A nanobody series against an OmpA-like domain

The target, from an OmpA-like domain-containing protein of Cellvibrionales: MEIAGHTDSRGNDDYNLQLSSERAEAVCAFLIQNGVDATRLTAKGYGEQQPVASNEAESRRAQNRRVEMRFC

The starting binder, a nanobody (VHH): QVQLQESGGGLVQAGGSLRLSCAASERLGSSDPYGWYRQAPGKEREFVATIDYGGNALYADSVKGRFTISRDNAKNTVYLQMNSLKPEDTAVYYCAALRLEYWYVYLYWGQGTQVTVSS

This is the structural model for those sequences.
Amino acid sequence: MEIAGHTDSRGNDDYNLQLSSERAEAVCAFLIQNGVDATRLTAKGYGEQQPVASNEAESRRAQNRRVEMRFC
Amino acid sequence: QVQLQESGGGLVQAGGSLRLSCAASERLGSSDPYGWYRQAPGKEREFVATIDYGGNALYADSVKGRFTISRDNAKNTVYLQMNSLKPEDTAVYYCAALRLEYWYVYLYWGQGTQVTVSS
């Protein structure tokens, strides 16, 4: 299972890639610390590159600030 | 500040069912993961289940097939349907939420609800 991190479009791409990676890693670490087997999880940041909503309004940007659980 | 309140715990005979609820005091973001954890006396807190906004769920092996996590985003509430309960399911059940802010991840815990399964 991949823990996929995302941001909205504010800030620059390199910063958002790092921020989304750190968020994915934090969620992953929390799950591992609470008993999820580390071999079941990967963490990856996607920055602002995979929006699910428009970045033009705060209510829509909030939907892009997310962590998703992706099953393979 | 987010406060989480669990409800629905109680005493039930083995083989019975309970439904736990976790209500948030504020609207959580659509991407904030919710989870259930439990702690039996003398044991460490253990993972039970987590759900993302899209309804994708992960379960501990010990509860898979018996427990179902769900969420109602309009009510800011997450549920844990517990079927085929066993005495080893006896624990305090805690709700947790991770709030994903632009700069930070915040962790919030509920106060817990007791579930007791008698044989």

The site on the target spans a helix bearing Arg23, Val27 and Phe30, a strand running through Arg66, Val67, Glu68 and Met69, and neighbours such as Val36 and Arg40. Numbering is sequential along each chain and follows no antibody scheme. All structures and binding effects here are computed rather than measured, and may be mistaken.

1. In the predictions, phenylalanine in place of Pro33 (CDR1), with asparagine in place of Glu101 (CDR3), appears to boost binding greatly. The starting binder cannot be placed reliably, whereas the mutant settles Phe33 against target Val27, Val67 and Met69. Asn101 only grazes target Arg23. An aromatic ring plausibly suits this hydrophobic patch, though the mutations come together. This becomes the working design.

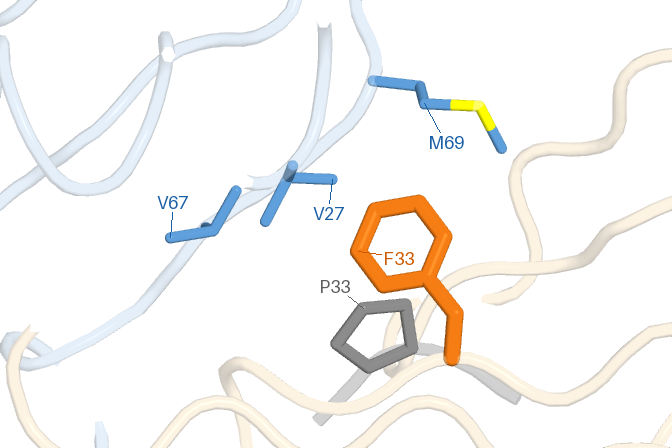
Binder Pro33 to phenylalanine beside target Val27, Val67 and Met69, with the old side chain gray, the new orange and target residues blue. Throughout, dashed lines are the polar contacts of just the one model drawn; the text follows the consensus of the predictions, so the two can differ.

2. Introduced into this binder, valine in place of Ile51 (CDR2) is a predicted improvement, and is kept. Either residue only brushes target Met69, so the local contacts do not explain it. Elsewhere, binder Trp103 gains packing against target Arg23.

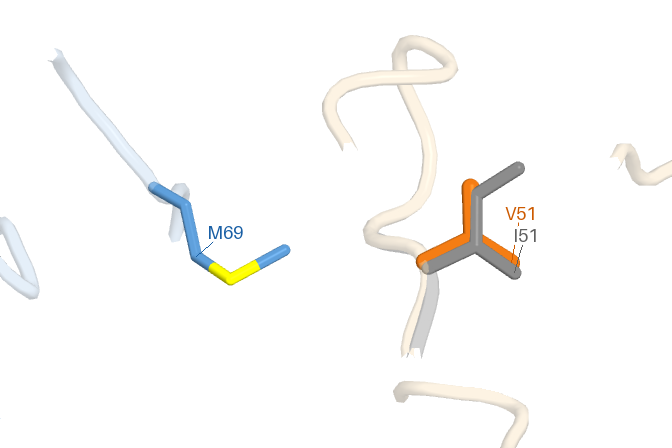
Binder Ile51 to valine, near target Met69.

3. Isoleucine in place of Leu98, with serine in place of Trp103, pushes modelled binding upward. Within CDR3, position 98 still meets target Phe30, Ser103 gives up tryptophan's packing on target Leu19, Glu22 and Arg23, and Leu100 now reaches target Val67. The loop may seat better. Both mutations are carried forward.

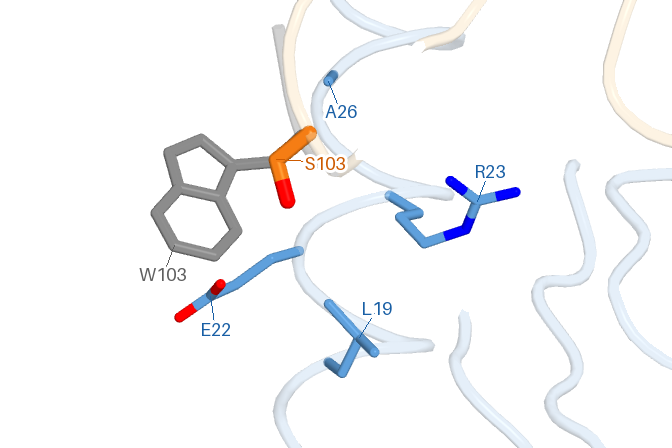
Binder Trp103 to serine, with target Leu19, Glu22, Arg23 and Ala26.

4. The mutant with tyrosine in place of both Ser103 and Leu107 shows a computed loss in affinity. Where serine hardly touched, Tyr103 hydrogen-bonds to target Tyr15 and lies against Leu19. Tyr107 retains target Phe30, but binder Asn56 loses its packing on target Met69. Added contacts need not help, and the working design stands.

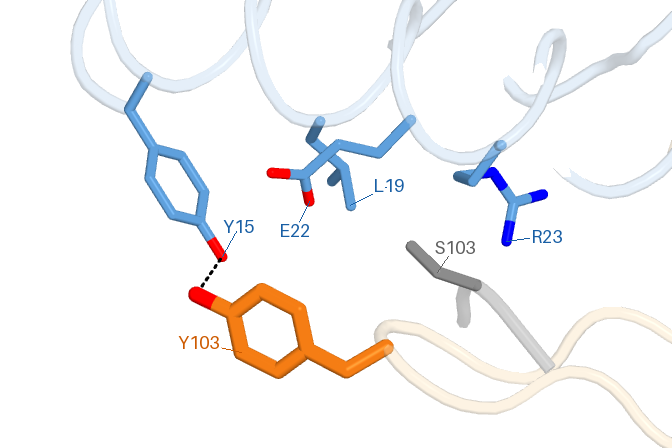
Binder Ser103 to tyrosine, with target Tyr15, Leu19, Glu22 and Arg23.

5. As modelled, glutamate in place of Asn101 appears to be neutral. Both side chains merely skim target Arg23, and the added negative charge forms no salt bridge. The working design retains asparagine.

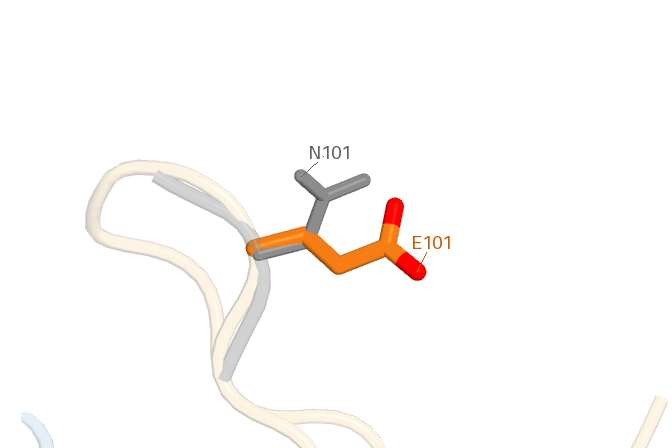
Binder Asn101 to glutamate, with no target residue close enough to draw.

6. Leucine in place of Asp52 (CDR2) is a large predicted setback. Aspartate hydrogen-bonds to the backbone of target Met69, whereas leucine can only rest against Val67, Glu68 and Met69. Binder Ser31 also loses its bonds to target Arg23 and Val67. Hydrophobic contact seems a poor substitute for polar bonding along this strand, so Asp52 stays.

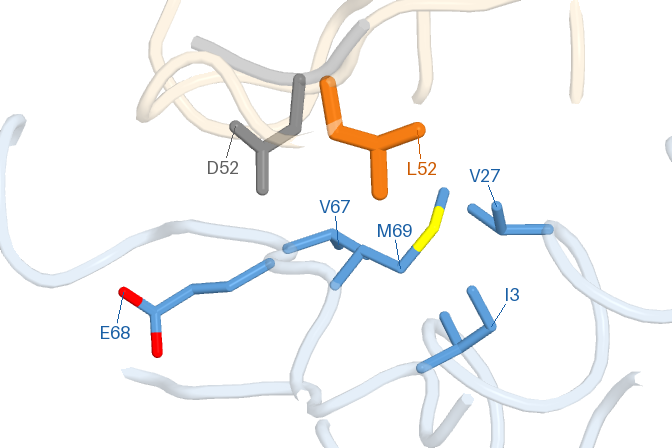
Binder Asp52 to leucine, with target Ile3, Val27, Val67, Glu68 and Met69.

7. Asparagine in place of Thr50, with aspartate in place of Tyr59, pushes predicted binding downward. Position 59 still bonds to target Arg40 through its backbone, but Asn50 loosens threonine's contact with target Met69, and binder Ser30 loses its backbone bond to target Val67. Neither CDR2 mutation is kept.

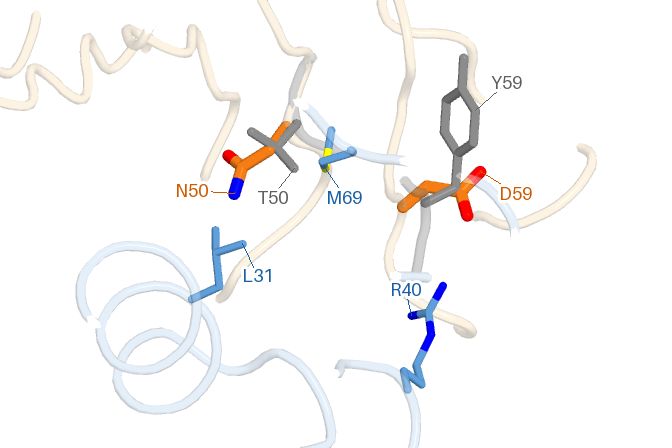
Binder Thr50 to asparagine and Tyr59 to aspartate, with target Leu31, Arg40 and Met69.

8. With isoleucine in place of Thr50 and methionine in place of Leu100, the computed result is a loss in affinity. Ile50 adds target Leu31, but Met100 lacks leucine's contact with target Val67, and binder Asn56 and Leu58 no longer pack against target Met69. Thinner coverage of the strand may be responsible, and the pair is dropped.

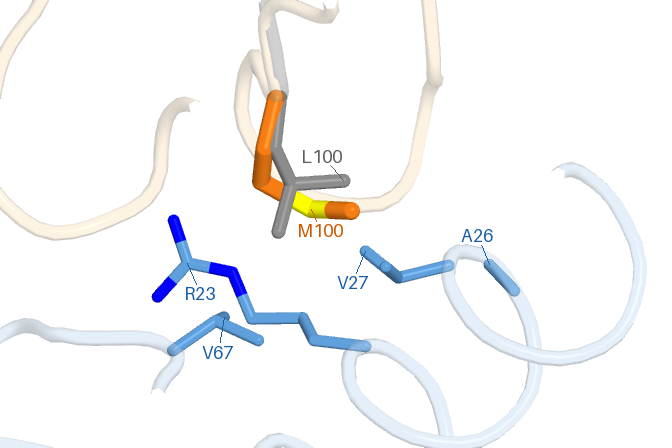
Binder Leu100 to methionine, with target Arg23, Ala26, Val27 and Val67.

9. In the predictions, phenylalanine in place of Ser31, with tyrosine in place of Leu107, appears to compromise binding. Ser31 in CDR1 hydrogen-bonds to target Arg23 and the backbone of Arg65 and Val67. Phenylalanine, probably too bulky, finds no lasting contact. Tyr107 still meets target Phe30, although binder Val105 no longer does. Neither is adopted.

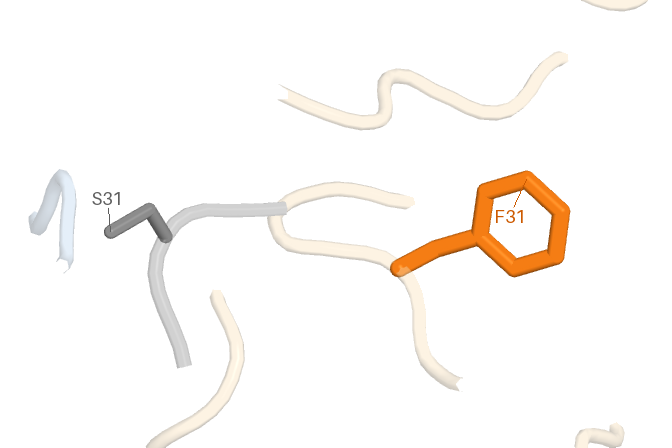
Binder Ser31 to phenylalanine, with the old binder laid onto the new pose and no target residue close enough to draw.

10. Introduced alone, threonine in place of Ser31 is a setback for modelled binding. It retains a hydroxyl and still lies against target Arg66 and Val67, yet serine's hydrogen bonds vanish. The extra methyl group presumably keeps the hydroxyl from lining up, so serine stays.

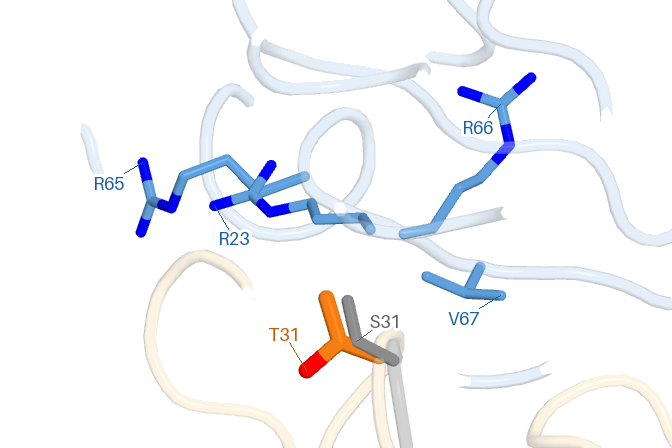
Binder Ser31 to threonine, with target Arg23, Arg65, Arg66 and Val67.

11. Methionine in place of Ser30, with glutamine in place of Ser31, moves expected binding downward. Both longer residues touch the target, but the bonds from Ser30 to the backbone of target Ala62 and Arg65 disappear, as do those from Ser31. Short side chains seem to fit best here, and both serines remain.

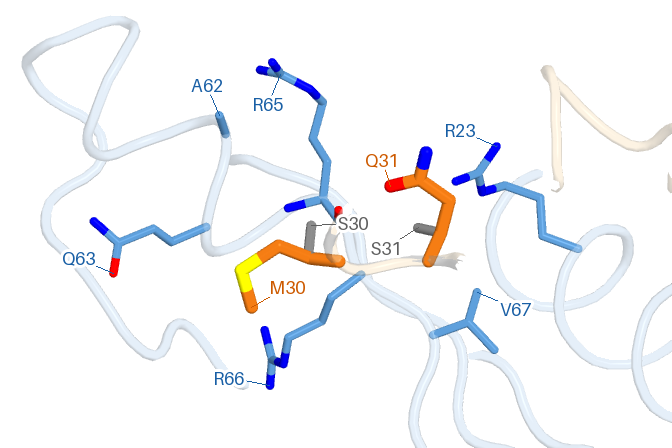
Binder Ser30 to methionine and Ser31 to glutamine, with target Arg23, Ala62, Gln63 and Arg65 to Val67.

12. The mutant with histidine in place of Leu58 and arginine in place of Tyr102 shows a large loss in predicted affinity. His58 retains target Met1 and Val36 but gives up Arg40 and Met69, and binder Tyr59 loses its bond to target Arg40. Arg102 preserves the backbone bond to target Arg23, though their like charges may be unfavourable. The mutant is set aside.

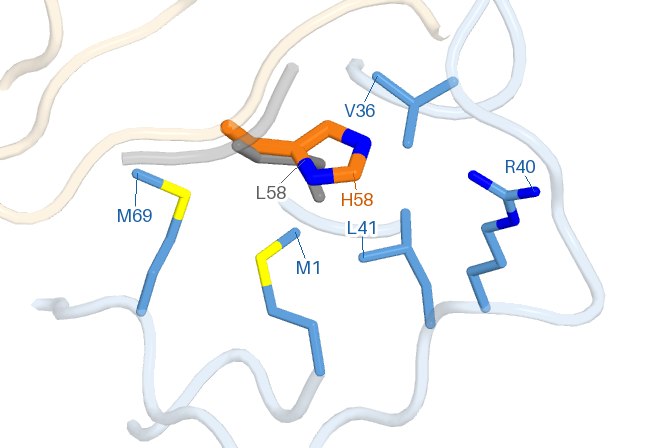
Binder Leu58 to histidine, with target Met1, Val36, Arg40 and Met69.

13. As modelled, glutamate in place of Val51, with asparagine in place of Asp52, appears to compromise binding severely. Glu51, like valine, scarcely reaches the target. The hydrogen bond from position 52 moves from target Met69 to Val67, and binder Ser30 loses its own bond there, suggesting a disturbed fit along the strand. Neither is kept.

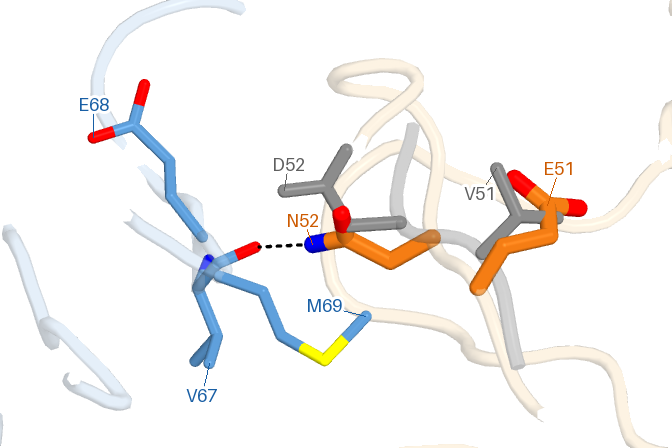
Binder Asp52 to asparagine and Val51 to glutamate, with target Val67, Glu68 and Met69.

14. Aspartate in place of Ser30, with tyrosine in place of Val105, is a major predicted setback. Asp30 makes none of serine's hydrogen bonds, while Tyr105 retains target Ala26 but loses Phe30. Contacts with both strand and helix suffer, so the blame cannot be apportioned. The working design stands.

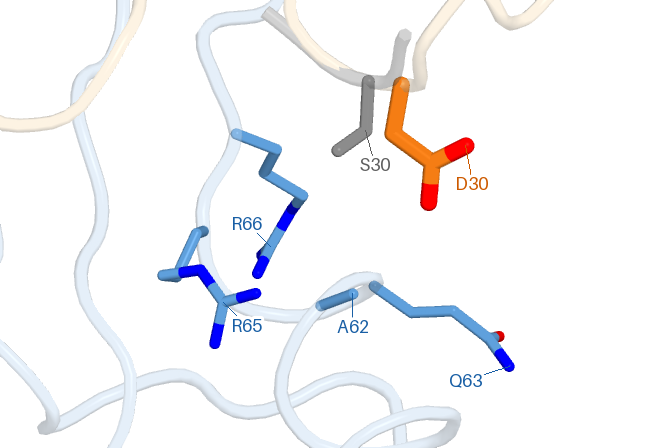
Binder Ser30 to aspartate, with target Ala62, Gln63, Arg65 and Arg66.

15. Isoleucine in place of Leu100, with tyrosine in place of Asn101, pushes computed binding downward. Ile100 holds target Arg23 and Val27 but misses Val67, perhaps because it branches differently, and Tyr101 finds no stable partner. Binder Ser30 and Ser31 lose their bonds to target Val67 and Arg23, respectively. Both mutations are dropped.

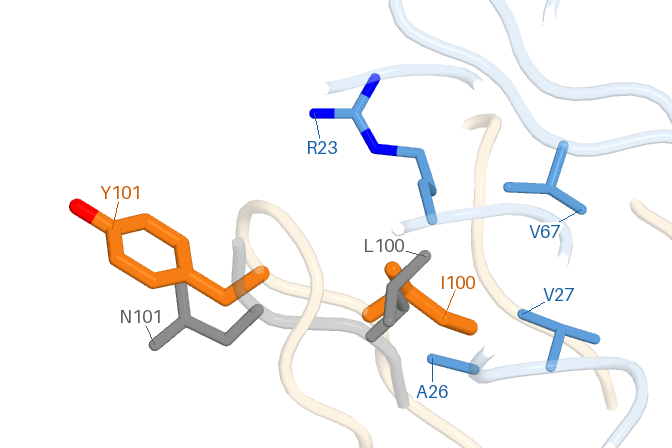
Binder Leu100 to isoleucine and Asn101 to tyrosine, with target Arg23, Val27 and Val67.

16. With threonine in place of Ser31 and proline in place of Tyr102, predicted affinity falls. Pro102 preserves the backbone bond to target Arg23, while Thr31 again lacks serine's hydrogen bonds. Since threonine alone also fares worse, it may suffice to explain the result. Neither is retained.

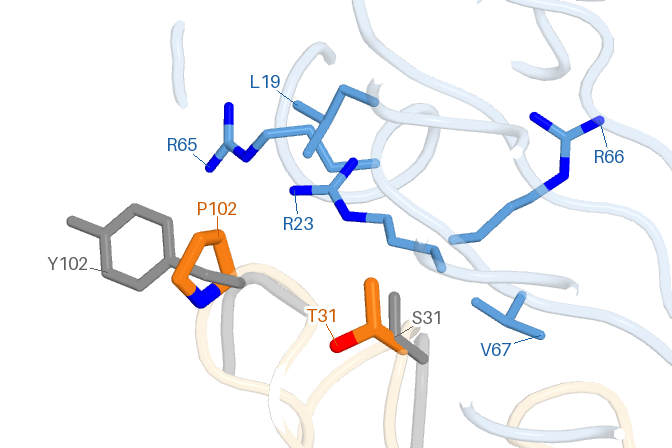
Binder Ser31 to threonine and Tyr102 to proline, with target Leu19, Arg23 and Arg65 to Val67.

17. In the predictions, glutamate in place of Asn101, with proline in place of Leu107, appears to boost binding. Glu101 only grazes target Arg23, and Pro107 meets target Phe30 as leucine did. Binder Thr50 and Ser103 gain packing on target Leu31 and Glu22, respectively. Glutamate alone is neutral, so proline is the likelier cause, perhaps by stiffening CDR3. Both enter the working design.

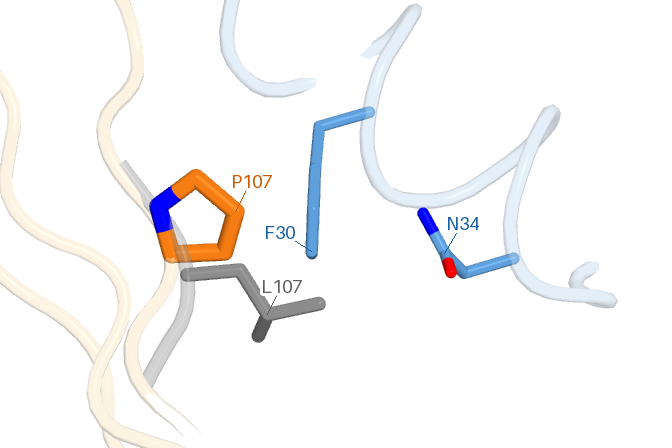
Binder Leu107 to proline, with target Phe30 and Asn34.

18. Introduced into this binder, glutamate in place of Leu58 is a setback for expected binding. Glu58 and binder Asp61 form salt bridges with target Arg40, but leucine's packing on target Val36, Arg40 and Met69 is lost. Charge pairing apparently cannot repay that loss, so leucine stays.

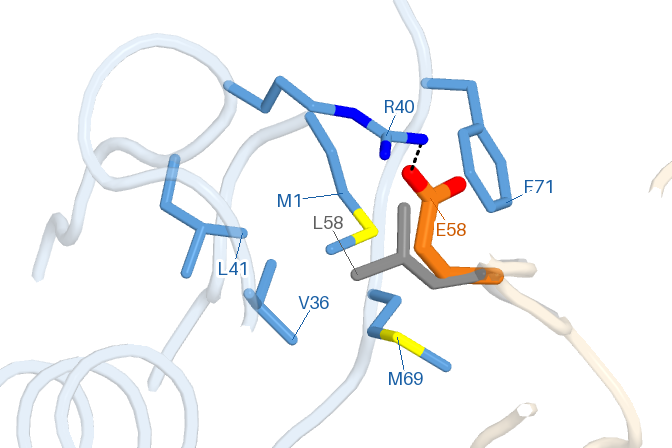
Binder Leu58 to glutamate, with target Met1, Val36, Arg40 and Met69.

19. Phenylalanine in place of Leu58, with threonine in place of Tyr102, moves modelled binding downward. Thr102 keeps the backbone bond to target Arg23, but Phe58 misses target Met69. Target Arg40 also loses its bond to binder Tyr59 and lies near the like-charged binder Lys64. Shape may matter at position 58 as well as hydrophobicity. Neither mutation is kept.

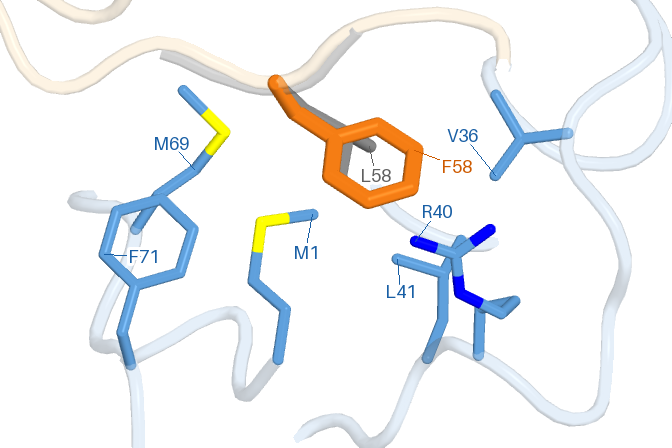
Binder Leu58 to phenylalanine, with target Met1, Val36, Arg40 and Met69.

The best design overall is mutant 17, predicted to bind far better than the start. It differs from the start by Phe33, Val51, Ile98, Ser103 and Pro107, with position 101 back at glutamate.

Its sequence: QVQLQESGGGLVQAGGSLRLSCAASERLGSSDFYGWYRQAPGKEREFVATVDYGGNALYADSVKGRFTISRDNAKNTVYLQMNSLKPEDTAVYYCAAIRLEYSYVYPYWGQGTQVTVSS

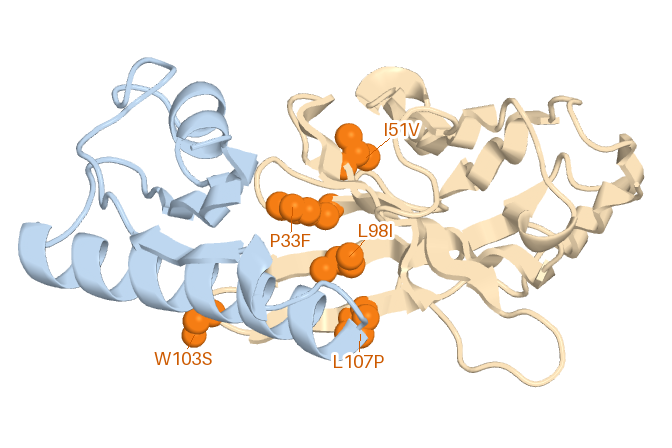
The final complex, with the target pale blue, the binder pale orange and side chains that differ from the start as orange spheres.

What does this target want from a binder? The predictions favor close hydrophobic packing across its helix and strand. Binder Phe33 lays an aromatic ring over target Val27, Val67 and Met69. Leucines at binder positions 58 and 100 reach target Met69 and Val67, respectively, which every replacement tried misses. The compact nonpolar Ile98, Val105 and Pro107 of CDR3 gather around target Phe30. Valine is preferred to isoleucine at binder position 51, and a small serine suffices at 103.

Along the target strand, the predictions favor short polar side chains that can hydrogen-bond to its backbone: binder Ser30, Ser31 and Asp52. They argue against enlarging Ser31 even by a methyl group, exchanging the hydrogen bond of Asp52 for hydrophobic bulk, or trading the packing of Leu58 for a salt bridge.